The starting design is a helical minibinder of 85 residues that rests its second and third helices against a bacterial Tsi6 domain-containing protein.

Target: MYIRLSARRTKAYYQEIMAQAMAETDQLRRMSPDVAMYEVIYAQLMDLKEQVIDRGMVIPRSVLYKRYSLGTIAVKNFDEEHDPYAQKLCDCYGGAIDYHKMP

Starting design: SEEEMKKEAEALKKEMEALRKEAEAAGMSPEVKQKFKELDFYVGHFFRLDRFLKKHDYSPEIRKGIQKYMLEAIEEIKKLLKELQ

The two are predicted to dock like this:
């Protein structure tokens, strides 16, 4: 069951949220190939996963805000307050700057 | 039509939520939990597509494709609800 990252702030759970977000986005983009937004989301999740989780890069806030738009995408295009998918996107985005500090 | 699809999806979502409350009270098996997880996915998919049609100015061809995906989501929801009964 998905809960917000703030309720379980660990590297393992951040990795799990990222895996779920990528899997859900992959399914959504395959089911709705004309929706370019899902391709954008998938590409950003892949890049963020590579930098943060795979390479262990510490991403400054200024780089996060300039390079990634997952937070804006989630709030602007989805019902972030009630949609767990959008909440996962926000967690992947917001958790990136603190991932290296998580237990 | 988009309006007819949306009314149908809202009715299906309401039916799903009523069935979920009954199932929670009775205790859910792993199989029933998985069905509701799949239902949540397709219901979310439908309403996200509906939101996209309202927020973006798509070409007529892309709009038609998105409407097709919305109809497919409705059919999956109906199938899953039937399996719960």
């Amino acid at each position: 069951m998905y809960i917000r990252l703030s309720a379980r702030r660990t590297k393992a759970y951040y990795q799990e949220i990222m895996a779920q977000a990528m899997a859900e986005t992959d399914q959504l983009r395959r089911m709705s190939p004309d929706v370019a937004m899902y391709e954008v989301i998938y590409a950003q999740l892949m890049d963020l996963k590579e930098q943060v989780i795979d390479r262990g890069m510490v991403i400054p806030r200024s780089v996060l805000y300039k390079r990634y738009s997952l937070g804006t995408i989630a709030v602007k295009n989805f019902d972030e307050e009630h949609d767990p998918y959008a909440q996962k996107l926000c967690d992947c985005y917001g958790g990136a700057i603190d991932y290296h500090k998580m237990p | 039509s988009e309006e007819e699809m949306k009314k149908e999806a809202e009715a299906l979502k309401k039916e799903m939520e009523a069935l979920r409350k009954e199932a929670e009270a009775a205790g859910m098996s792993p199989e029933v939990k998985q069905k509701f997880k799949e239902l949540d996915f397709y219901v979310g998919h439908f309403f996200r597509l509906d939101r996209f049609l309202k927020k973006h100015d798509y070409s007529p061809e892309i709009r038609k494709g998105i409407q097709k995906y919305m109809l497919e989501a409705i059919e999956e929801i109906k199938k899953l609800l039937k399996e719960l009964q």

Every structure and outcome described here is computed, and none has been measured.

On the binder's second helix, F41, Y42 and H45 cover a patch formed by target Q27, L28 and M31. Further along, binder R48 makes a salt bridge with target D83, and binder F52 nestles among target V35, M37, Y38, N77 and F78. Binder R51, K55 and H56 line the target's K76 to D79 stretch. From the third helix, binder I66 and Y69 meet the target loop running from S32 to V35.

Each mutant is made from, and compared with, the parent sequence, meaning the best design so far. Mutations always refer to the binder.

Q: What does F52Y do?

A: It comes out far behind in the prediction. Tyrosine keeps target V35 and M37 but loses Y38, N77 and F78. The only addition is a hydroxyl, so this largely nonpolar site probably has trouble accommodating a polar tip.

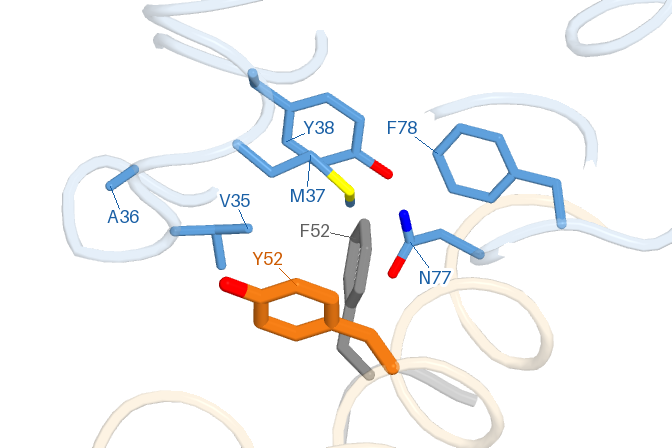
F52Y, with the old side chain in gray, the new one in orange and target residues, including V35, M37, Y38 and F78, in blue. In every panel, a dashed line is a polar contact in that particular model; the text goes by what most predictions agree on, which may be fewer bonds.

Q: How does Y69D fare?

A: This mutant comes out ahead in the prediction. Tyrosine lies along target S32, P33 and D34, hydrogen bonding to D34. The shorter aspartate bonds to target S32 instead, and binder H45 gains a hydrogen bond to the same serine. Those bonds may outweigh the cost of placing a negative charge near target D34. Y69D joins the parent sequence.

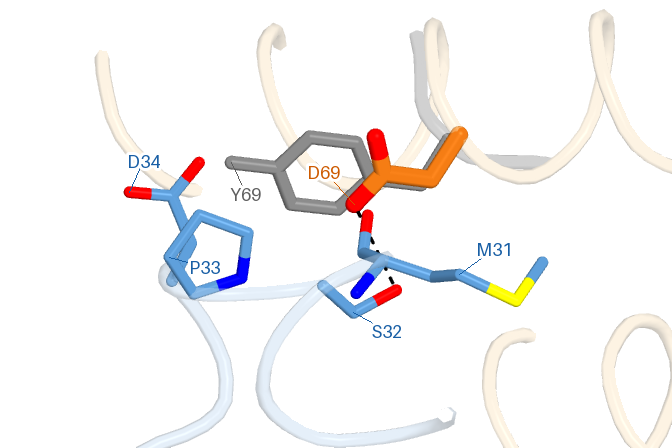
Y69D beside target M31, S32, P33 and D34.

Q: What about I62A?

A: The prediction is about level, so the parent sequence stays. Alanine on the third helix still touches target D34, and binder I66 now reaches that residue too. Isoleucine's extra bulk seems dispensable.

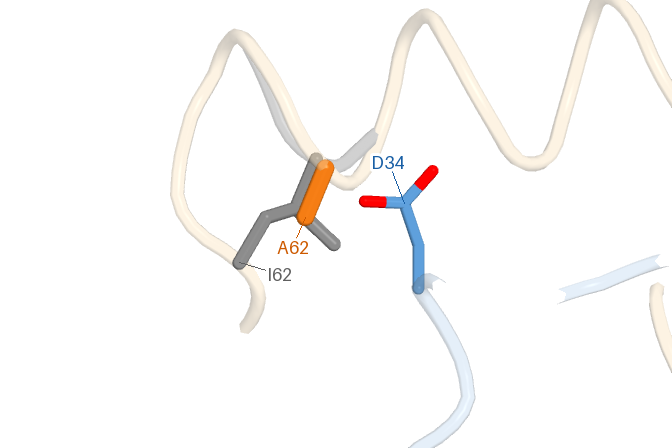
I62A with target D34.

Q: What happens with F52K?

A: The prediction puts it far behind. Lysine holds on to target V35 and M37 but gives up Y38, N77 and F78, while binder H56 loses its hydrogen bond to target N77. A flexible, charged chain is probably a poor substitute for a flat, nonpolar ring here.

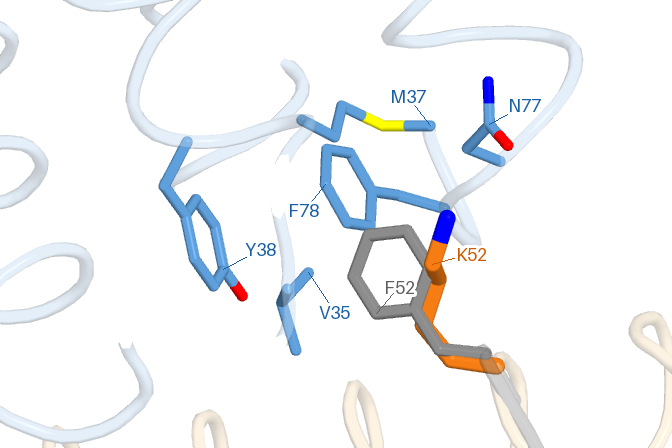
F52K with target V35, M37, Y38, N77 and F78.

Q: Where does D50L+D69R land?

A: Behind the parent sequence in the prediction. Position 50, on the second helix, makes no lasting target contact with either side chain. Arginine at 69 only grazes target M31, S32 and P33, and both hydrogen bonds to S32 disappear. That loss is a plausible cause, though this pair alone cannot separate the mutations.

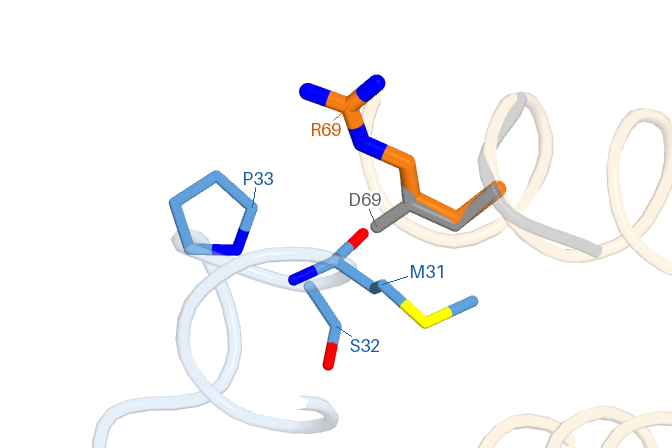
D69R with target M31, S32 and P33.

Q: What is the effect of R48P?

A: It falls far behind in the prediction. Arginine lies against target F78 and Y85 and pairs with D83, whereas the mutant cannot be placed reliably on the target. Proline removes the charge and lacks the backbone hydrogen a helix uses, so it may also distort the second helix.

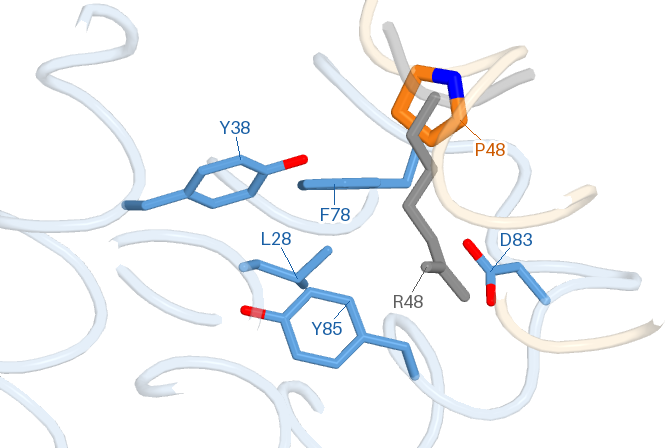
R48P with target residues including F78, D83 and Y85.

Q: How does F41I+K55E compare?

A: It comes out roughly even in the prediction and is not kept. Isoleucine retains target Q27 but loses L28 and M31, and glutamate only brushes target K76, where lysine rested. Meanwhile, binder R51 leaves target D79 and gains a hydrogen bond to the backbone of target N77, which may offset the losses.

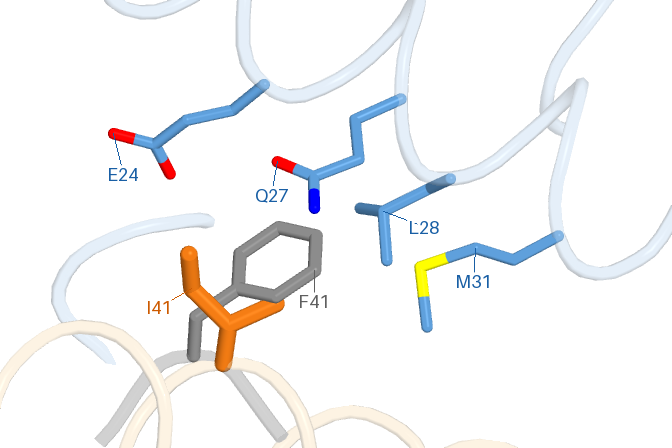
F41I with target E24, Q27, L28 and M31.

Q: And R48M+K55R?

A: This pair ends up far behind in the prediction, with the binder sitting differently. Methionine meets target G71 and Y93 in place of F78, D83 and Y85. Position 55 leaves target K76 for a salt bridge with E80 and a backbone hydrogen bond with S6, close to the like-charged target R4. Losing the polar link to target D83 may unsettle the original arrangement, but either mutation could contribute.

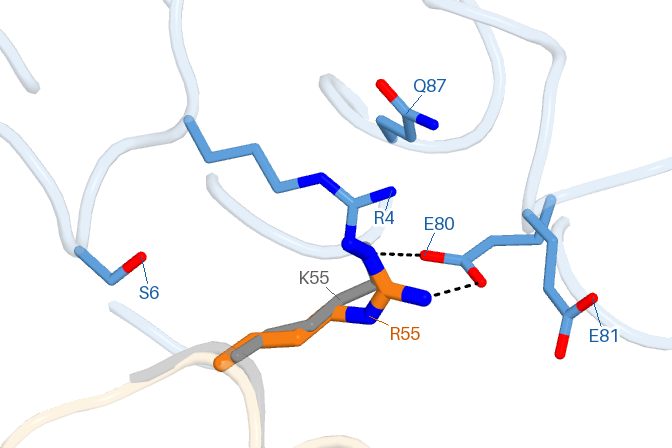
K55R with target R4, S6, E80, E81 and Q87, the old binder laid onto the new pose.

Q: What does D69R do alone?

A: It comes out behind in the prediction. Arginine rests on target P33, and binder positions 45 and 69 again lose their hydrogen bonds to target S32. The earlier setback therefore does not require D50L. Bonding to the serine appears more useful than offering target D34 an opposite charge.

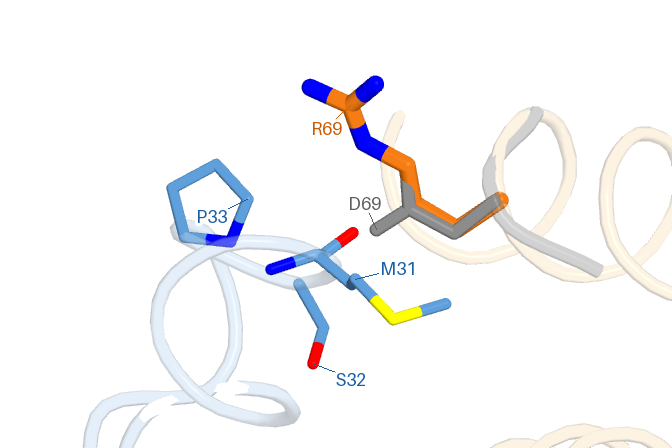
D69R beside target M31, S32 and P33.

Q: How does F41N+K55E turn out?

A: The prediction places it behind. Asparagine skims target Q27 and loses L28 and M31, while glutamate again makes only glancing contact with target K76 and N77. Since F41I+K55E holds level, the difference points to position 41, where a nonpolar side chain seems better suited to the target's leucine and methionine patch.

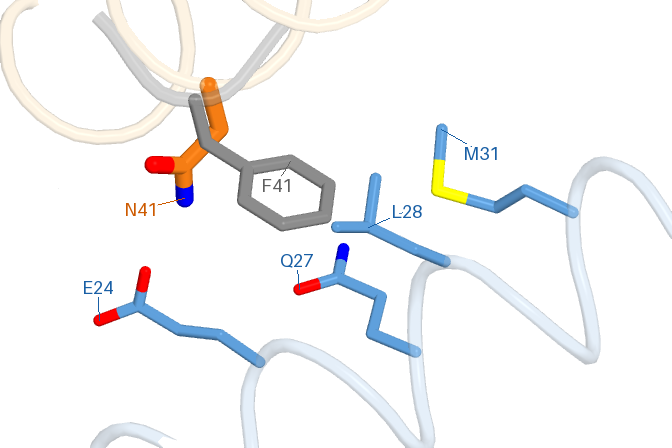
F41N with target E24, Q27, L28 and M31.

Q: What comes of F41Y+D69N?

A: It lands far behind in the prediction. Tyrosine preserves the contacts with target Q27, L28 and M31. Asparagine still touches target S32 but bonds to the backbone of M31 instead, and binder H45 loses its bond to the serine. The altered bonding or the added hydroxyl could be responsible, and the contacts do not fully explain so large a drop.

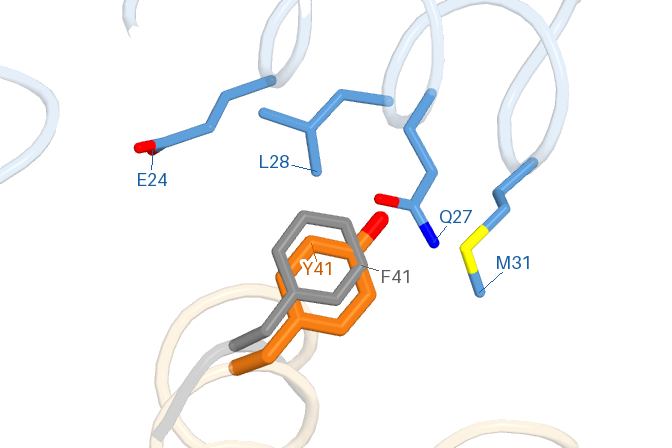
F41Y with target E24, Q27, L28 and M31.

Q: How about R48Y?

A: This one comes out far behind in the prediction, with no dependable placement on the target. Tyrosine cannot reproduce arginine's salt bridge to target D83, and its rigid ring may fit poorly beside target F78 and Y85.

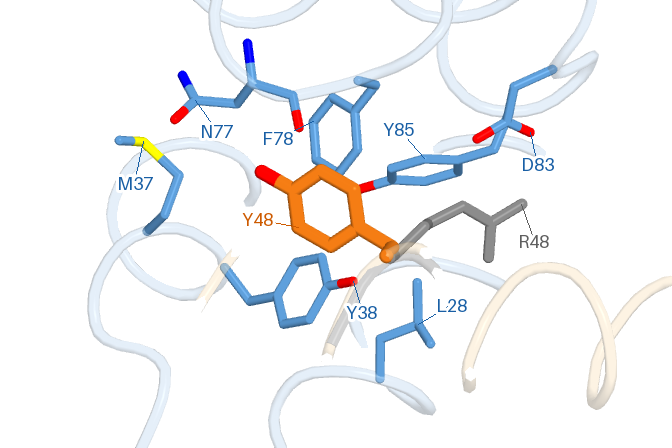
R48Y laid onto the earlier design's pose, with target residues including F78, D83 and Y85.

Q: What happens with H45Y+D69M?

A: The mutant drops far behind in the prediction, and its position on the target is uncertain. In the parent sequence, both residues hydrogen bond to target S32, and the histidine also touches target L28 and M31. A larger ring and a nonpolar chain probably disrupt this arrangement, though their separate effects are unknown.

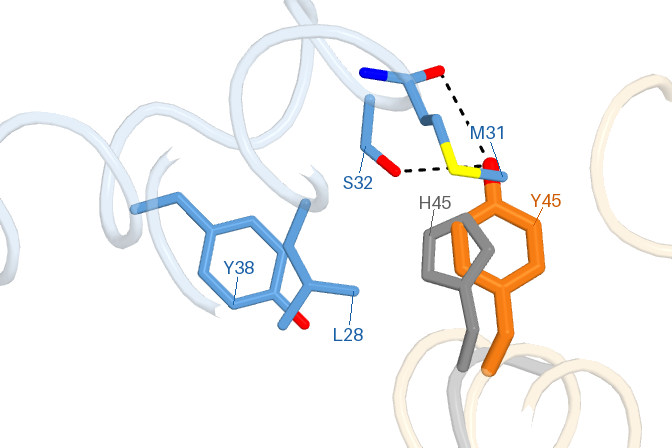
H45Y with target L28, M31, S32 and Y38.

Q: What does F52Y do now that the parent sequence carries Y69D?

A: Once more it comes out far behind in the prediction. Tyrosine keeps only target V35 and M37, losing Y38, N77 and F78 as before. The preference for phenylalanine holds with either residue at 69.

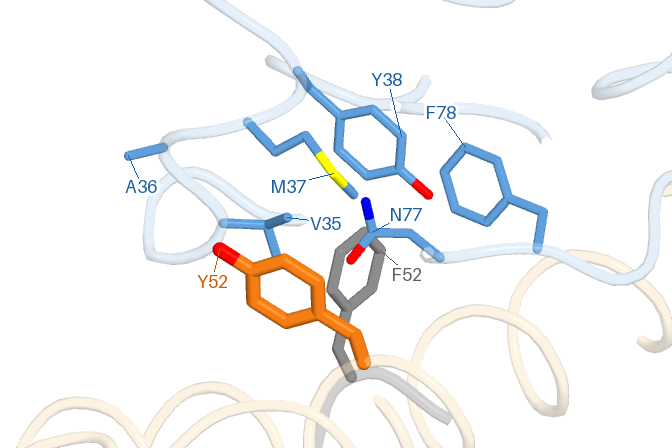
F52Y with target V35, A36, M37, Y38, N77 and F78.

Q: How does R48N+I62K fare?

A: It comes out ahead in the prediction. Asparagine gives up target Y85 but keeps F78, and replaces the salt bridge to D83 with a hydrogen bond. Lysine touches target D34 as isoleucine did, now bringing a complementary charge, although no salt bridge appears. Binder F41 also gains target E24, and binder I66 gains target D34. Neither mutation can take the credit alone, and both enter the parent sequence.

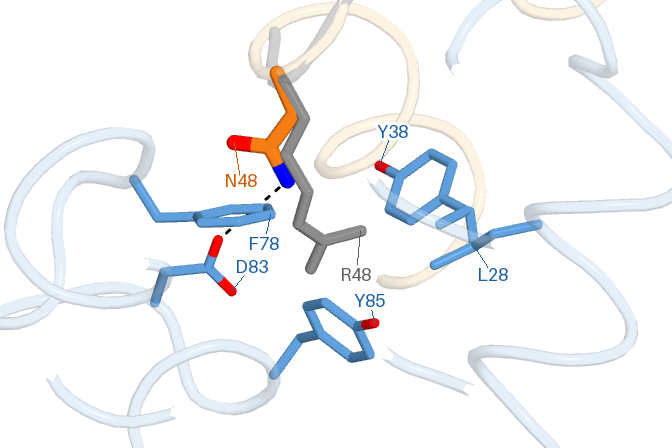
R48N with target residues including F78, D83 and Y85.

Q: Where does Y42E land?

A: Far behind in the prediction. Tyrosine leans on target M31, while the glutamate mutant finds no convincing placement. Swapping an aromatic surface for a charge beside methionine probably removes useful nonpolar contact.

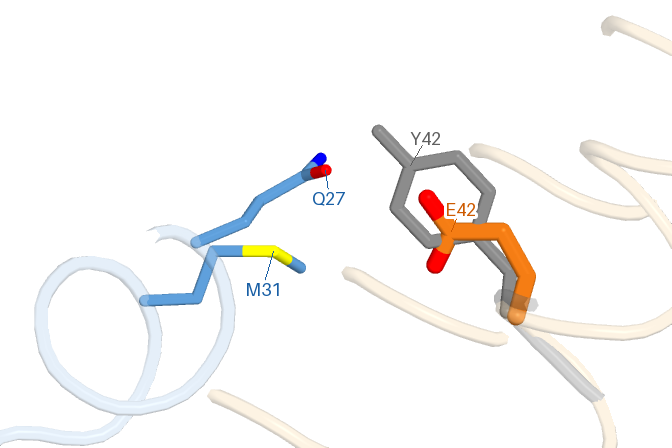
Y42E laid onto the earlier design's pose, with target Q27 and M31.

Q: What is the effect of M16K?

A: The prediction is essentially unchanged, and the parent sequence stays. Neither side chain at this first-helix position makes sustained contact with the target, which likely explains the tolerance.

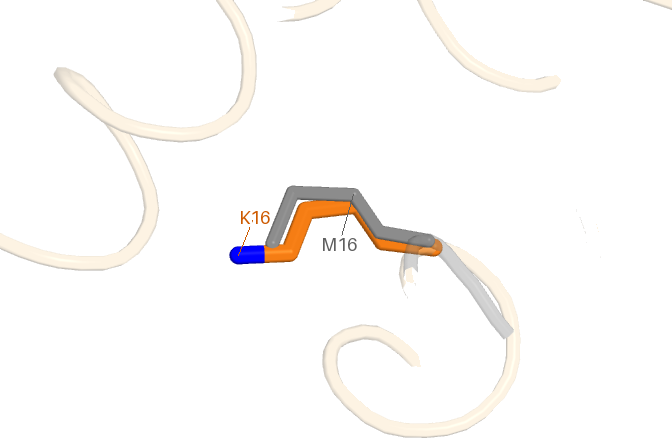
M16K, with no target residue close enough to be drawn.

Q: And G44N?

A: It comes out about level in the prediction and is not carried forward. Glycine on the second helix has no consistent target contact, and asparagine only brushes target D83 and P84, apparently too lightly to matter.

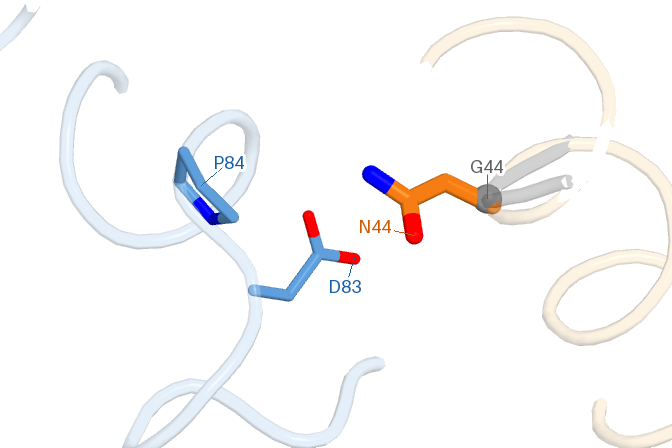
G44N with target D83 and P84.

Q: What does F52S do?

A: The prediction leaves it far behind. Serine makes faint contact with target V35 and loses M37, Y38, N77 and F78. It is probably too small and polar to fill the space the ring occupies.

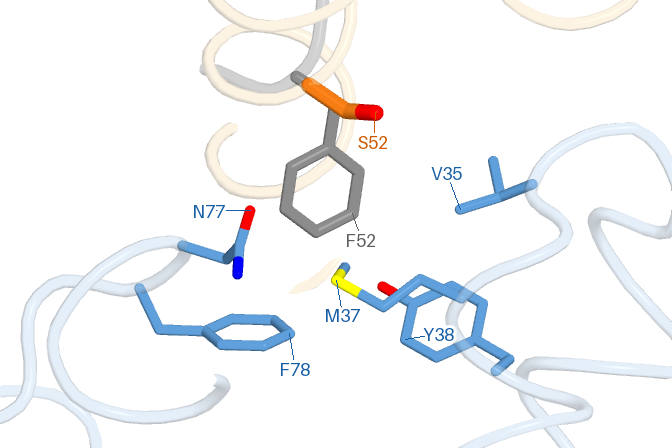
F52S with target V35, M37, Y38, N77 and F78.

The best design overall carries R48N+I62K+Y69D. It comes out far ahead of the starting design in the prediction, with a confidently modelled interface.

Final design: SEEEMKKEAEALKKEMEALRKEAEAAGMSPEVKQKFKELDFYVGHFFNLDRFLKKHDYSPEKRKGIQKDMLEAIEEIKKLLKELQ

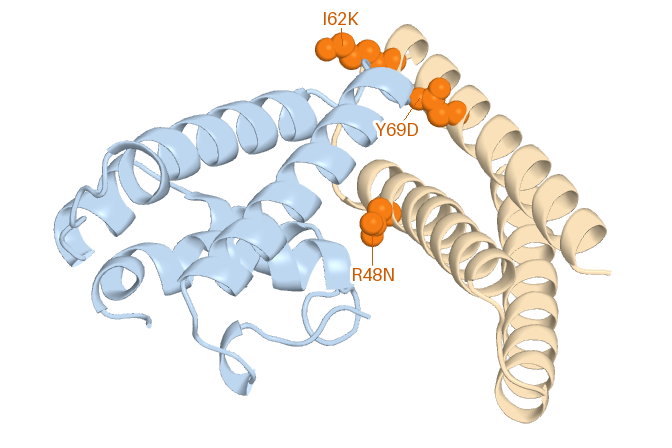
The final complex, with the target in pale blue, the binder in pale orange and the side chains that differ from the start as orange spheres.

For this target, the predictions favor nonpolar contacts along the binder's second helix, supported by well-placed hydrogen bonds. The clearest preference is phenylalanine at binder position 52, set among target V35, M37, Y38, N77 and F78. Tyrosine, lysine and serine all fall far short there. Around target M31, the predictions favor keeping binder Y42 and a nonpolar residue at 41, where isoleucine is tolerated alongside K55E.

Among the polar contacts, they favor aspartate at binder position 69 and histidine at 45, both bonding to target S32. Position 48 does best with a side chain that engages target D83, either arginine or, in the best design, asparagine accompanied by lysine at 62 beside target D34. The predictions argue against proline or tyrosine at 48, glutamate at 42, arginine at 69, and combinations that cost the binder its hydrogen bonds to target S32.